User: How does a small helical binder hold a surface that mixes oily side chains with charged arginines and exposed loop backbone? The target is the CheB-type methylesterase domain of protein-glutamate methylesterase/protein-glutamine glutaminase from Syntrophotalea carbinolica.

Target sequence: AESTDKVIAIGASTGGTEAIRKIIAQFPATMPGVVIVQHMPAGFTRLFAERLNQLCAMEVKEAATGDRIMPGRVLIGPGGFHMKVVRSGGFYQVRCEPGPPVKGHCPSVDVMMHSVAKHVGGNAIGVMLTGMGSDGAEGMRAMREAGARNLAQDEASCVVFGMPKVAYEMGGAHSLVSLDSMAPRIVDLLSER

Starting binder, 63 residues: MSLEDEIFAVEDKLDKAFLGIKKNYEKGSKEGKKAYDDAKKTEMQTKKKLEELLEKLEKLEKQ

Co-folded model of the target and the binder:
Amino acid sequence: AESTDKVIAIGASTGGTEAIRKIIAQFPATMPGVVIVQHMPAGFTRLFAERLNQLCAMEVKEAATGDRIMPGRVLIGPGGFHMKVVRSGGFYQVRCEPGPPVKGHCPSVDVMMHSVAKHVGGNAIGVMLTGMGSDGAEGMRAMREAGARNLAQDEASCVVFGMPKVAYEMGGAHSLVSLDSMAPRIVDLLSER
Amino acid sequence: MSLEDEIFAVEDKLDKAFLGIKKNYEKGSKEGKKAYDDAKKTEMQTKKKLEELLEKLEKLEKQ
């Protein structure tokens, strides 16, 4: 079976909880499935997902292996595990497995975004938000090379312009977008062919 | 304040500390760069504090 479903993949670190909340709270329940890695320890990712779920039209949950990526659902990568997107028949699902930190992080944005590049390709939209360091930049470039449309948060709206800066400078992101414009920009990309 | 609220407050305080120095850092002042570098060092301490609070919450939830 062939999937035509879009997948939105978001990476963030320092400042990311507020940035993610601002974006996801604007999404209608009809949005394509969203996968998110926020650098965050075990236990906190559950609390974060629960609070977002209370505030959003979309269902927000901490991801577990076998969870489907589908319209109206946001999956938050669990602290202590790497989250990867895989195909299972005509569906996208996640796998969440422990593993060594990548650039000091588990979950790592690179681990998730490389899997999105491999399994979703041109049906993906990548978004890099505020954060320290460089995690996710290589994965975002891989996503772009596979046909994804990618955005990074601009310097003025970031708490820390690290991860989005590197993602943009390495050629992973198509453009820099303010936090306030990010949700409408993602919606615009979804209507493009 | 619940333990969950305290956990969110710890991260929020760090985010706000970075925002509070951002204007000086964007101007490139020596004071802004030092404050930014000190806030980055504080991030490691904040991760340790969050781990402690999360372990406490886990213990309470098992009671």

Reply: It has to cover the nonpolar surface while giving partners to the polar groups it buries. The binder lays two helices across a helical patch around target F44, L47 and R51, and across loops carrying target T14, M132 and V160. All structures and binding effects here are a model's predictions, presumably reasonable guesses, and none is measured.

User: Binder Y36, in helix 2, just grazes target V160. Is Y36F likely to make the binder stickier?

Reply: Yes, likely stickier. F36 lightly contacts target M132. Shedding the hydroxyl probably suits this nonpolar neighborhood, though the contact is too faint to say more. This candidate becomes the incumbent, the design that further swaps build on.

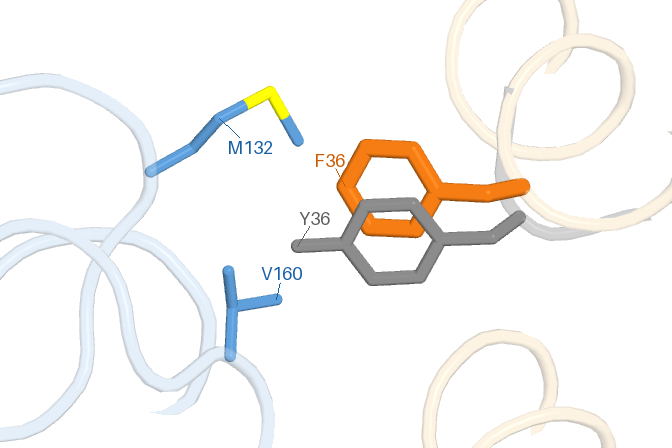
Y36F beside target M132 and V160, with the old side chain gray, the new one orange and target residues blue. In every panel, a dashed line is a polar contact in that particular model; the description keeps to bonds found in a majority of the models.

User: Binder K22, in helix 1, hydrogen-bonds to the backbone of target E155, A156 and C158. Binder F36 brushes target M132, and L54 rests on target P41, G43 and F44. Would K22W/F36L/L54I hurt the grip?

Reply: Yes, predicted binding is much weaker. W22 moves to target M132, V160 and F161, bonding to the F161 backbone. L36 still brushes M132, but I54 loses P41. Binder E26 and L50 also leave target E155 and F44. Tryptophan probably cannot replace an amine suited to a cluster of carbonyls, though the swaps share the blame.

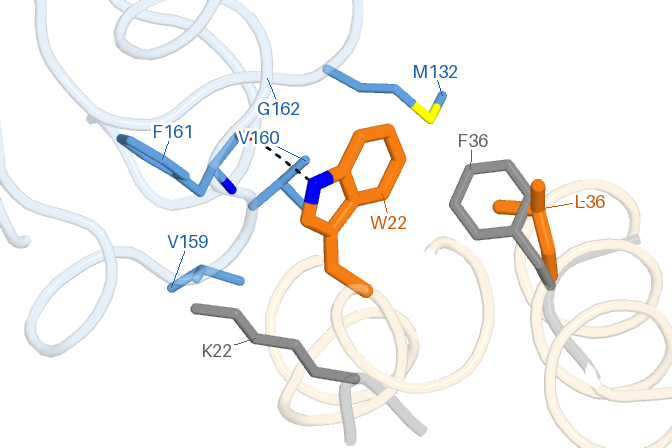
K22W and F36L near target M132, V160 and F161, with the old binder laid onto the new pose.

User: Binder F18, in helix 1, sits against target T14, M132 and V160, with F36 and L54 placed as before. Does F18K/F36Y/L54F weaken or strengthen the association?

Reply: It is predicted to weaken it greatly, and no reliable bound arrangement emerges. Lysine may put charge into a greasy spot, F54 may crowd the target, and Y36 undoes the earlier gain. Their shares cannot be separated.

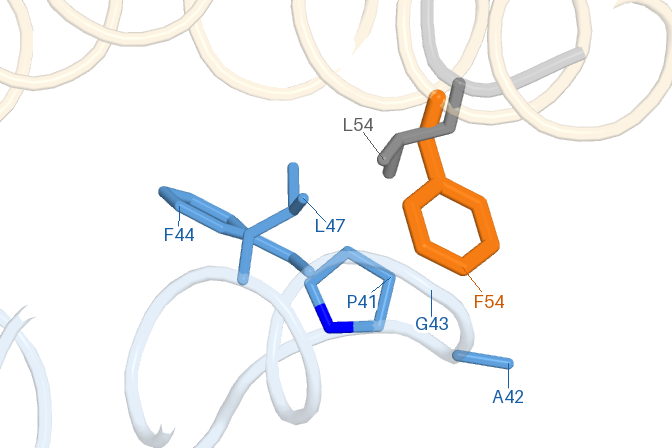
L54F near target P41, G43 and F44, with the variant laid onto the earlier pose.

User: Binder F8, in helix 1, lies against target F44, L47, F48 and R51. Is F8D likely to make it stickier?

Reply: No, likely far less sticky, and the model cannot place the binder with confidence. Aspartate might seem a partner for R51, but it probably leaves the hydrophobic patch uncovered and is costly to strip of water.

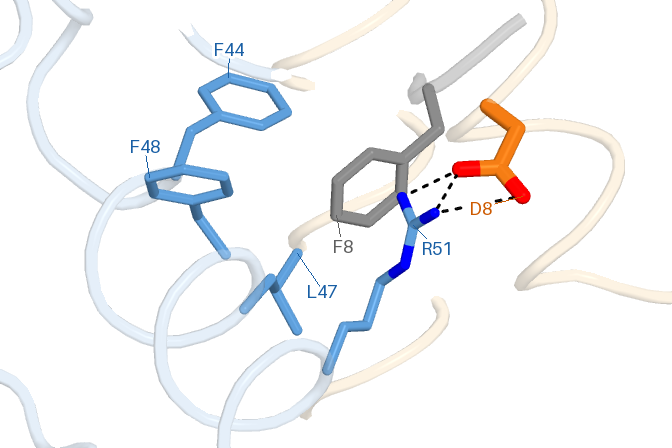
F8D beside target F44, L47, F48 and R51.

User: Binder L57, late in helix 2, touches target L47. Would L57A hurt the grip?

Reply: Yes, the expected loss is large, with no dependable docking. Alanine is probably too short to cover L47, and the leucine may also brace the binder's helices against each other.

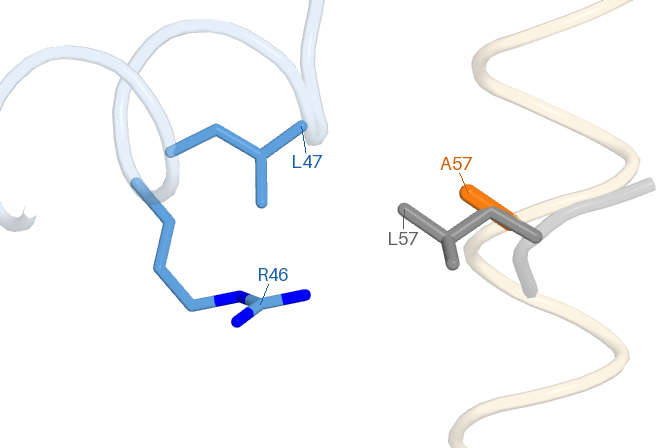
L57A near target R46 and L47, with the variant laid onto the earlier pose.

User: Binder E11, in helix 1, hydrogen-bonds to target T17 and leans on both T17 and F44. Does E11D weaken or strengthen the association?

Reply: It strengthens it, by prediction. D11 keeps the hydrogen bond and the F44 contact while no longer pressing against T17. A shorter acid may make the same bond with less crowding and less flexibility to lose. The incumbent takes on E11D.

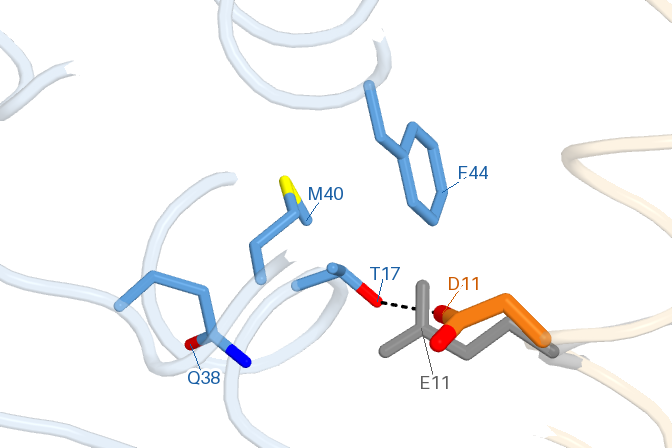
E11D beside target T17, Q38, M40 and F44.

User: In the incumbent, binder E43 of helix 2 only skims target T14 and M132. Is E43M likely to make it stickier?

Reply: No, likely much less sticky, with no trustworthy pose. Such light contacts hardly explain that. However, E43 hydrogen-bonds to T14 in the starting design, so the site may need an acceptor that methionine supplies poorly.

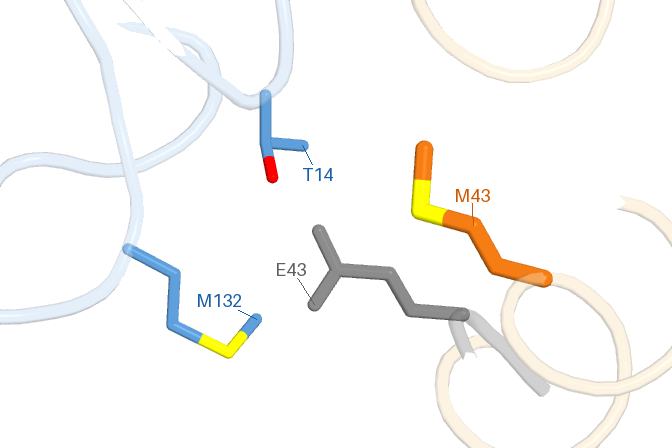
E43M beside target T14 and M132.

User: Binder D15, in helix 1, hydrogen-bonds to the backbone of target G15, while binder L14 and Q45 have no lasting target contact. Would L14I/D15A/Q45A hurt the grip?

Reply: No, it is predicted to improve it. I14 grazes target T14, A15 grazes target G15 and V159, and A45 stays clear. The lost hydrogen bond may not have repaid the cost of burying an acid, and alanine favors helices. No swap earns individual credit, and all three join the incumbent.

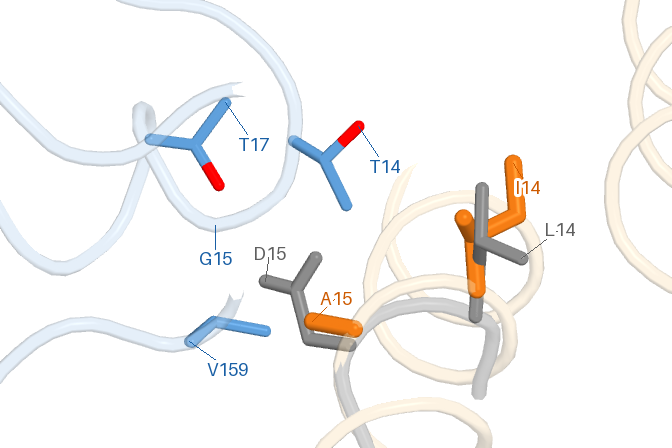
D15A and L14I near target T14, G15, T17 and V159.

User: Binder E26, in the loop between the helices, sits close to the like charge of target E155. Binder E6 and M44 make no steady contact. Does E6Q/E26P/M44A weaken or strengthen the association?

Reply: The modelled association strengthens. None of the new residues holds the target, but binder K27 gains a salt bridge with E155. Relieving repulsion and stiffening the loop could explain that, although E26P is not tested alone. The set is carried forward.

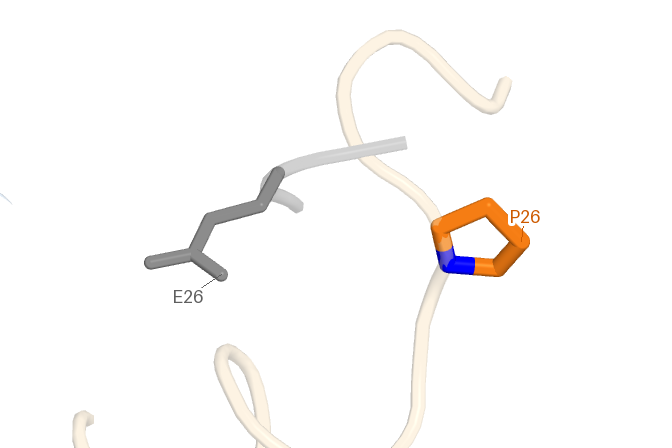
E26P, with the old binder laid onto the new pose and no target residue close enough to draw.

User: Binder E61, near the end of helix 2, forms a salt bridge with target R46. Is E61A likely to make it stickier?

Reply: No, likely far less sticky. A61 reaches nothing, binder I7 leaves target L47, and binder F8 and D11 leave target F44. Binder A15 and E43 do settle closer to target V159 and T14. The salt bridge seems to pin one end, so that losing it shifts the whole binder.

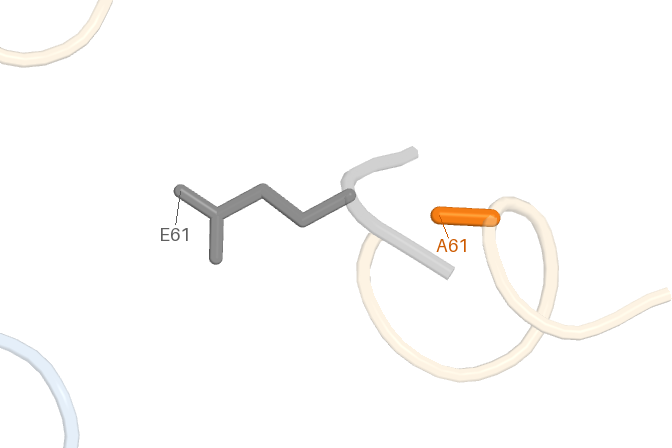
E61A, with the old binder laid onto the new pose and no target residue near enough to show.

User: Binder F8 covers target F44, L47, F48 and R51, binder L50 meets target P41 and F44, and binder K62 is free of the target. Would F8W/L50I/K62A hurt the grip?

Reply: No, predicted binding holds about steady. W8 trades L47 for target T17, I50 keeps only F44, and A62 stays free. Binder E4 and D5 lose their salt bridges to R51. The larger ring may make up for those losses, but the incumbent stays.

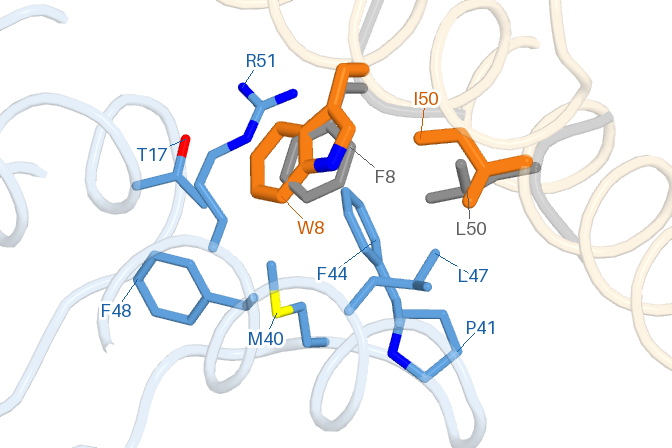
F8W and L50I near target T17, P41, F44, F48 and R51.

User: Binder E51, in helix 2, has no stable contact. Does E51L weaken or strengthen the association?

Reply: Neither, as modelled. L51 reaches target P41, but this contact at the rim probably buries too little to matter. The swap is not kept.

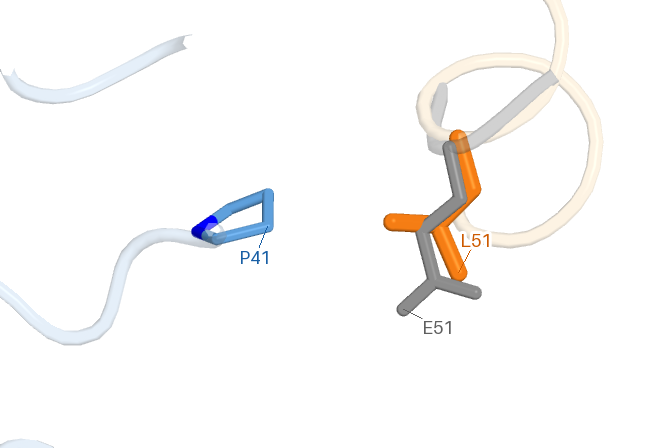
E51L beside target P41.

User: Binder F8 is on its hydrophobic patch, A15 brushes target G15 and V159, and K22 bonds to the backbone of target E155, A156 and C158. Is F8Y/A15T/K22V likely to make it stickier?

Reply: No, likely much less sticky. Y8 retains only target F44 and R51, T15 rests on V159, and V22 touches E155 without the hydrogen bonds. Binder E4, L19 and L50 lose packing against target R51, V159 and P41, respectively. The missing amine and a poorly placed tyrosine hydroxyl are both plausible causes.

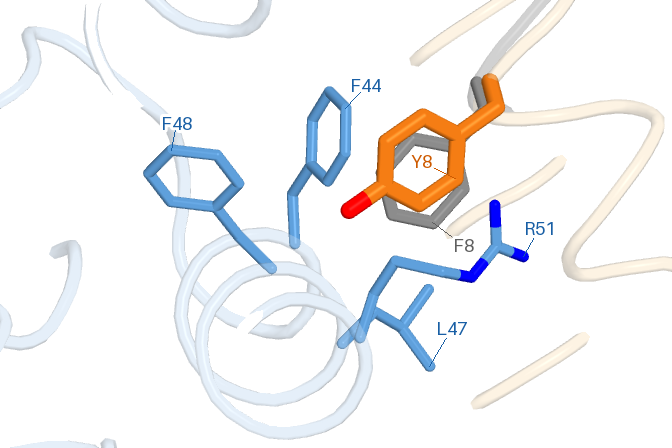
F8Y beside target F44, L47, F48 and R51.

User: Binder L19 lies against target V159, L54 against target P41, G43 and F44, and F8 against its usual patch. Would F8S/L19W/L54V hurt the grip?

Reply: Yes, the prediction is a severe weakening. S8 hydrogen-bonds to target R51 but gives up the ring's packing, V54 loses P41, and binder E4 stops leaning on R51. W19 spreads over target S157, C158 and V159, apparently without compensating. Lost hydrophobic cover would fit the F8D result, though no swap is isolated here.

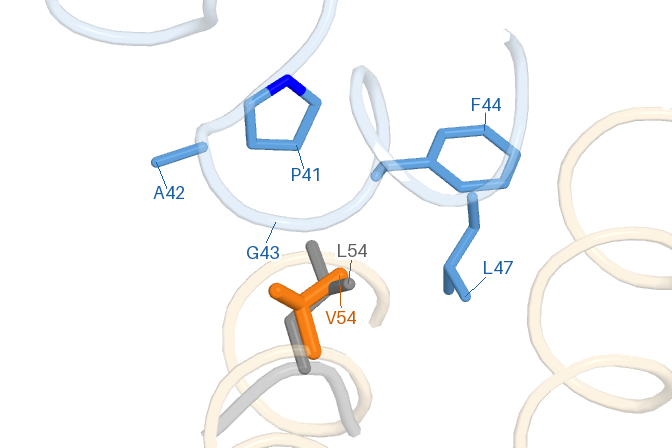
L54V near target P41, G43, F44 and L47.

User: Binder D5 pairs with target R51, D11 bonds to target T17 and touches F44, and E51 has no steady partner. Does D5Q/D11G/E51W weaken or strengthen the association?

Reply: It weakens it sharply in the prediction. Q5 and binder E4 both let go of R51, G11 only grazes F44, and W51 meets target P41. An earlier candidate tolerates losing those salt bridges, so suspicion falls on glycine, which drops the T17 bond and may loosen helix 1. That remains an inference.

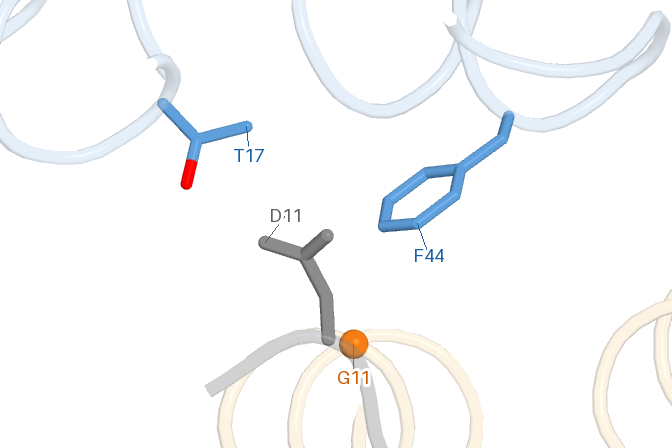
D11G beside target T17 and F44.

User: Binder K62, at the tail of helix 2, does not engage the target. Is K62A alone likely to make it stickier?

Reply: No, likely about unchanged. A62 makes no contact either, so this position probably faces solvent. The incumbent keeps its lysine.

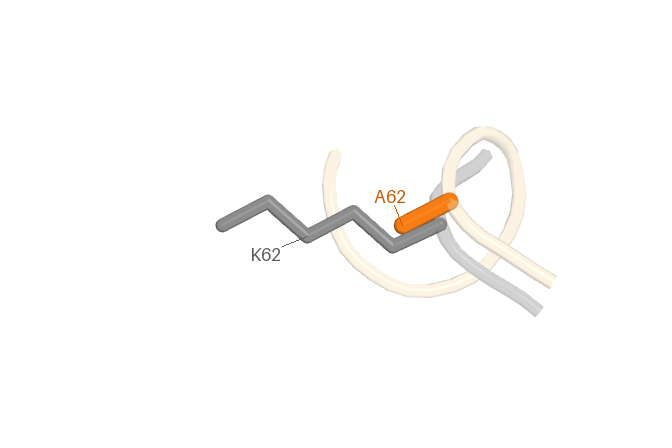
K62A, with no target residue close enough to draw.

User: Binder I21, in helix 1, also lacks a steady target contact. Would I21V hurt the grip?

Reply: No, binding is expected to stay much the same. V21 remains off the interface, and the binder seems to tolerate one less carbon there. The swap is not adopted.

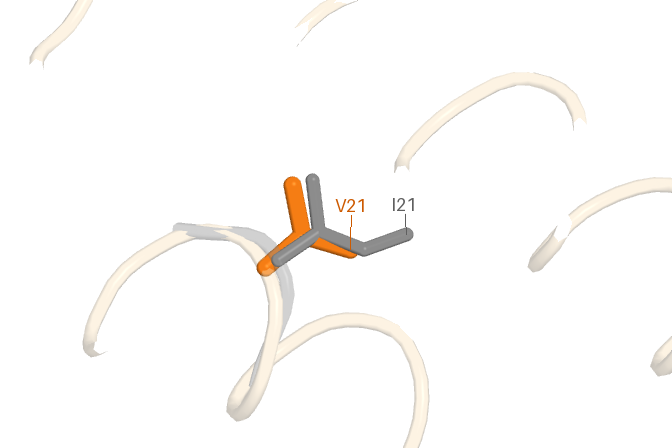
I21V, with no target residue in drawing range.

User: Which design comes out best?

Reply: The incumbent carrying E6Q/E11D/L14I/D15A/E26P/Y36F/M44A/Q45A. It is predicted to bind far better than the start, with a confidently modelled interface.

Final sequence: MSLEDQIFAVDDKIAKAFLGIKKNYPKGSKEGKKAFDDAKKTEAATKKKLEELLEKLEKLEKQ

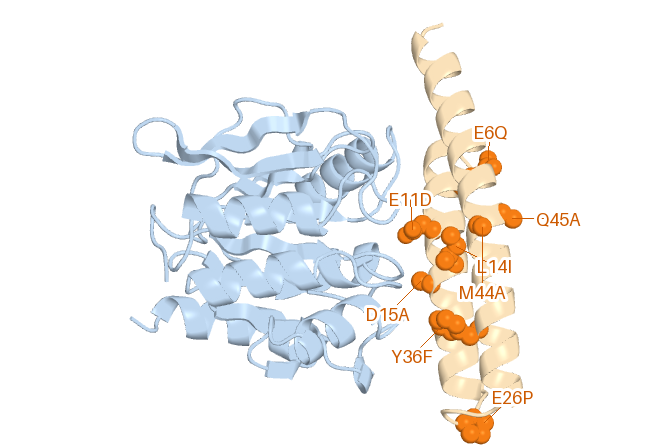
The final complex, with the target pale blue, the binder pale orange and side chains that differ from the start as orange spheres.

User: What does this target want from a binder?

Reply: The predictions favor hydrophobic cover for target F44, L47 and F48, with an aromatic ring at binder position 8 and leucine at 57, supported by I7, L50 and L54. Phenylalanine is the best-supported ring, while tryptophan is tolerated in one combination. Binder F18, L19 and F36 give nonpolar cover to the loops around target M132, V159 and V160, though only position 36 is tested alone.

Around that cover, they favor well-placed polar groups on the binder: a short acid at 11 for target T17, and glutamates at 43 for target T14 and at 61 for target R46. Binder K22 serves the backbone around target A156, and K27 pairs with target E155, with weaker evidence for each. The acids facing target R51 appear more negotiable.

The predictions disfavor small or charged residues at binder position 8, trimming L57, and making E43 or E61 nonpolar. Grouped swaps also suggest keeping K22 and avoiding acids at 15 and 26. Extra hydrophobic contact at the rim, as at binder position 51, brings no predicted gain.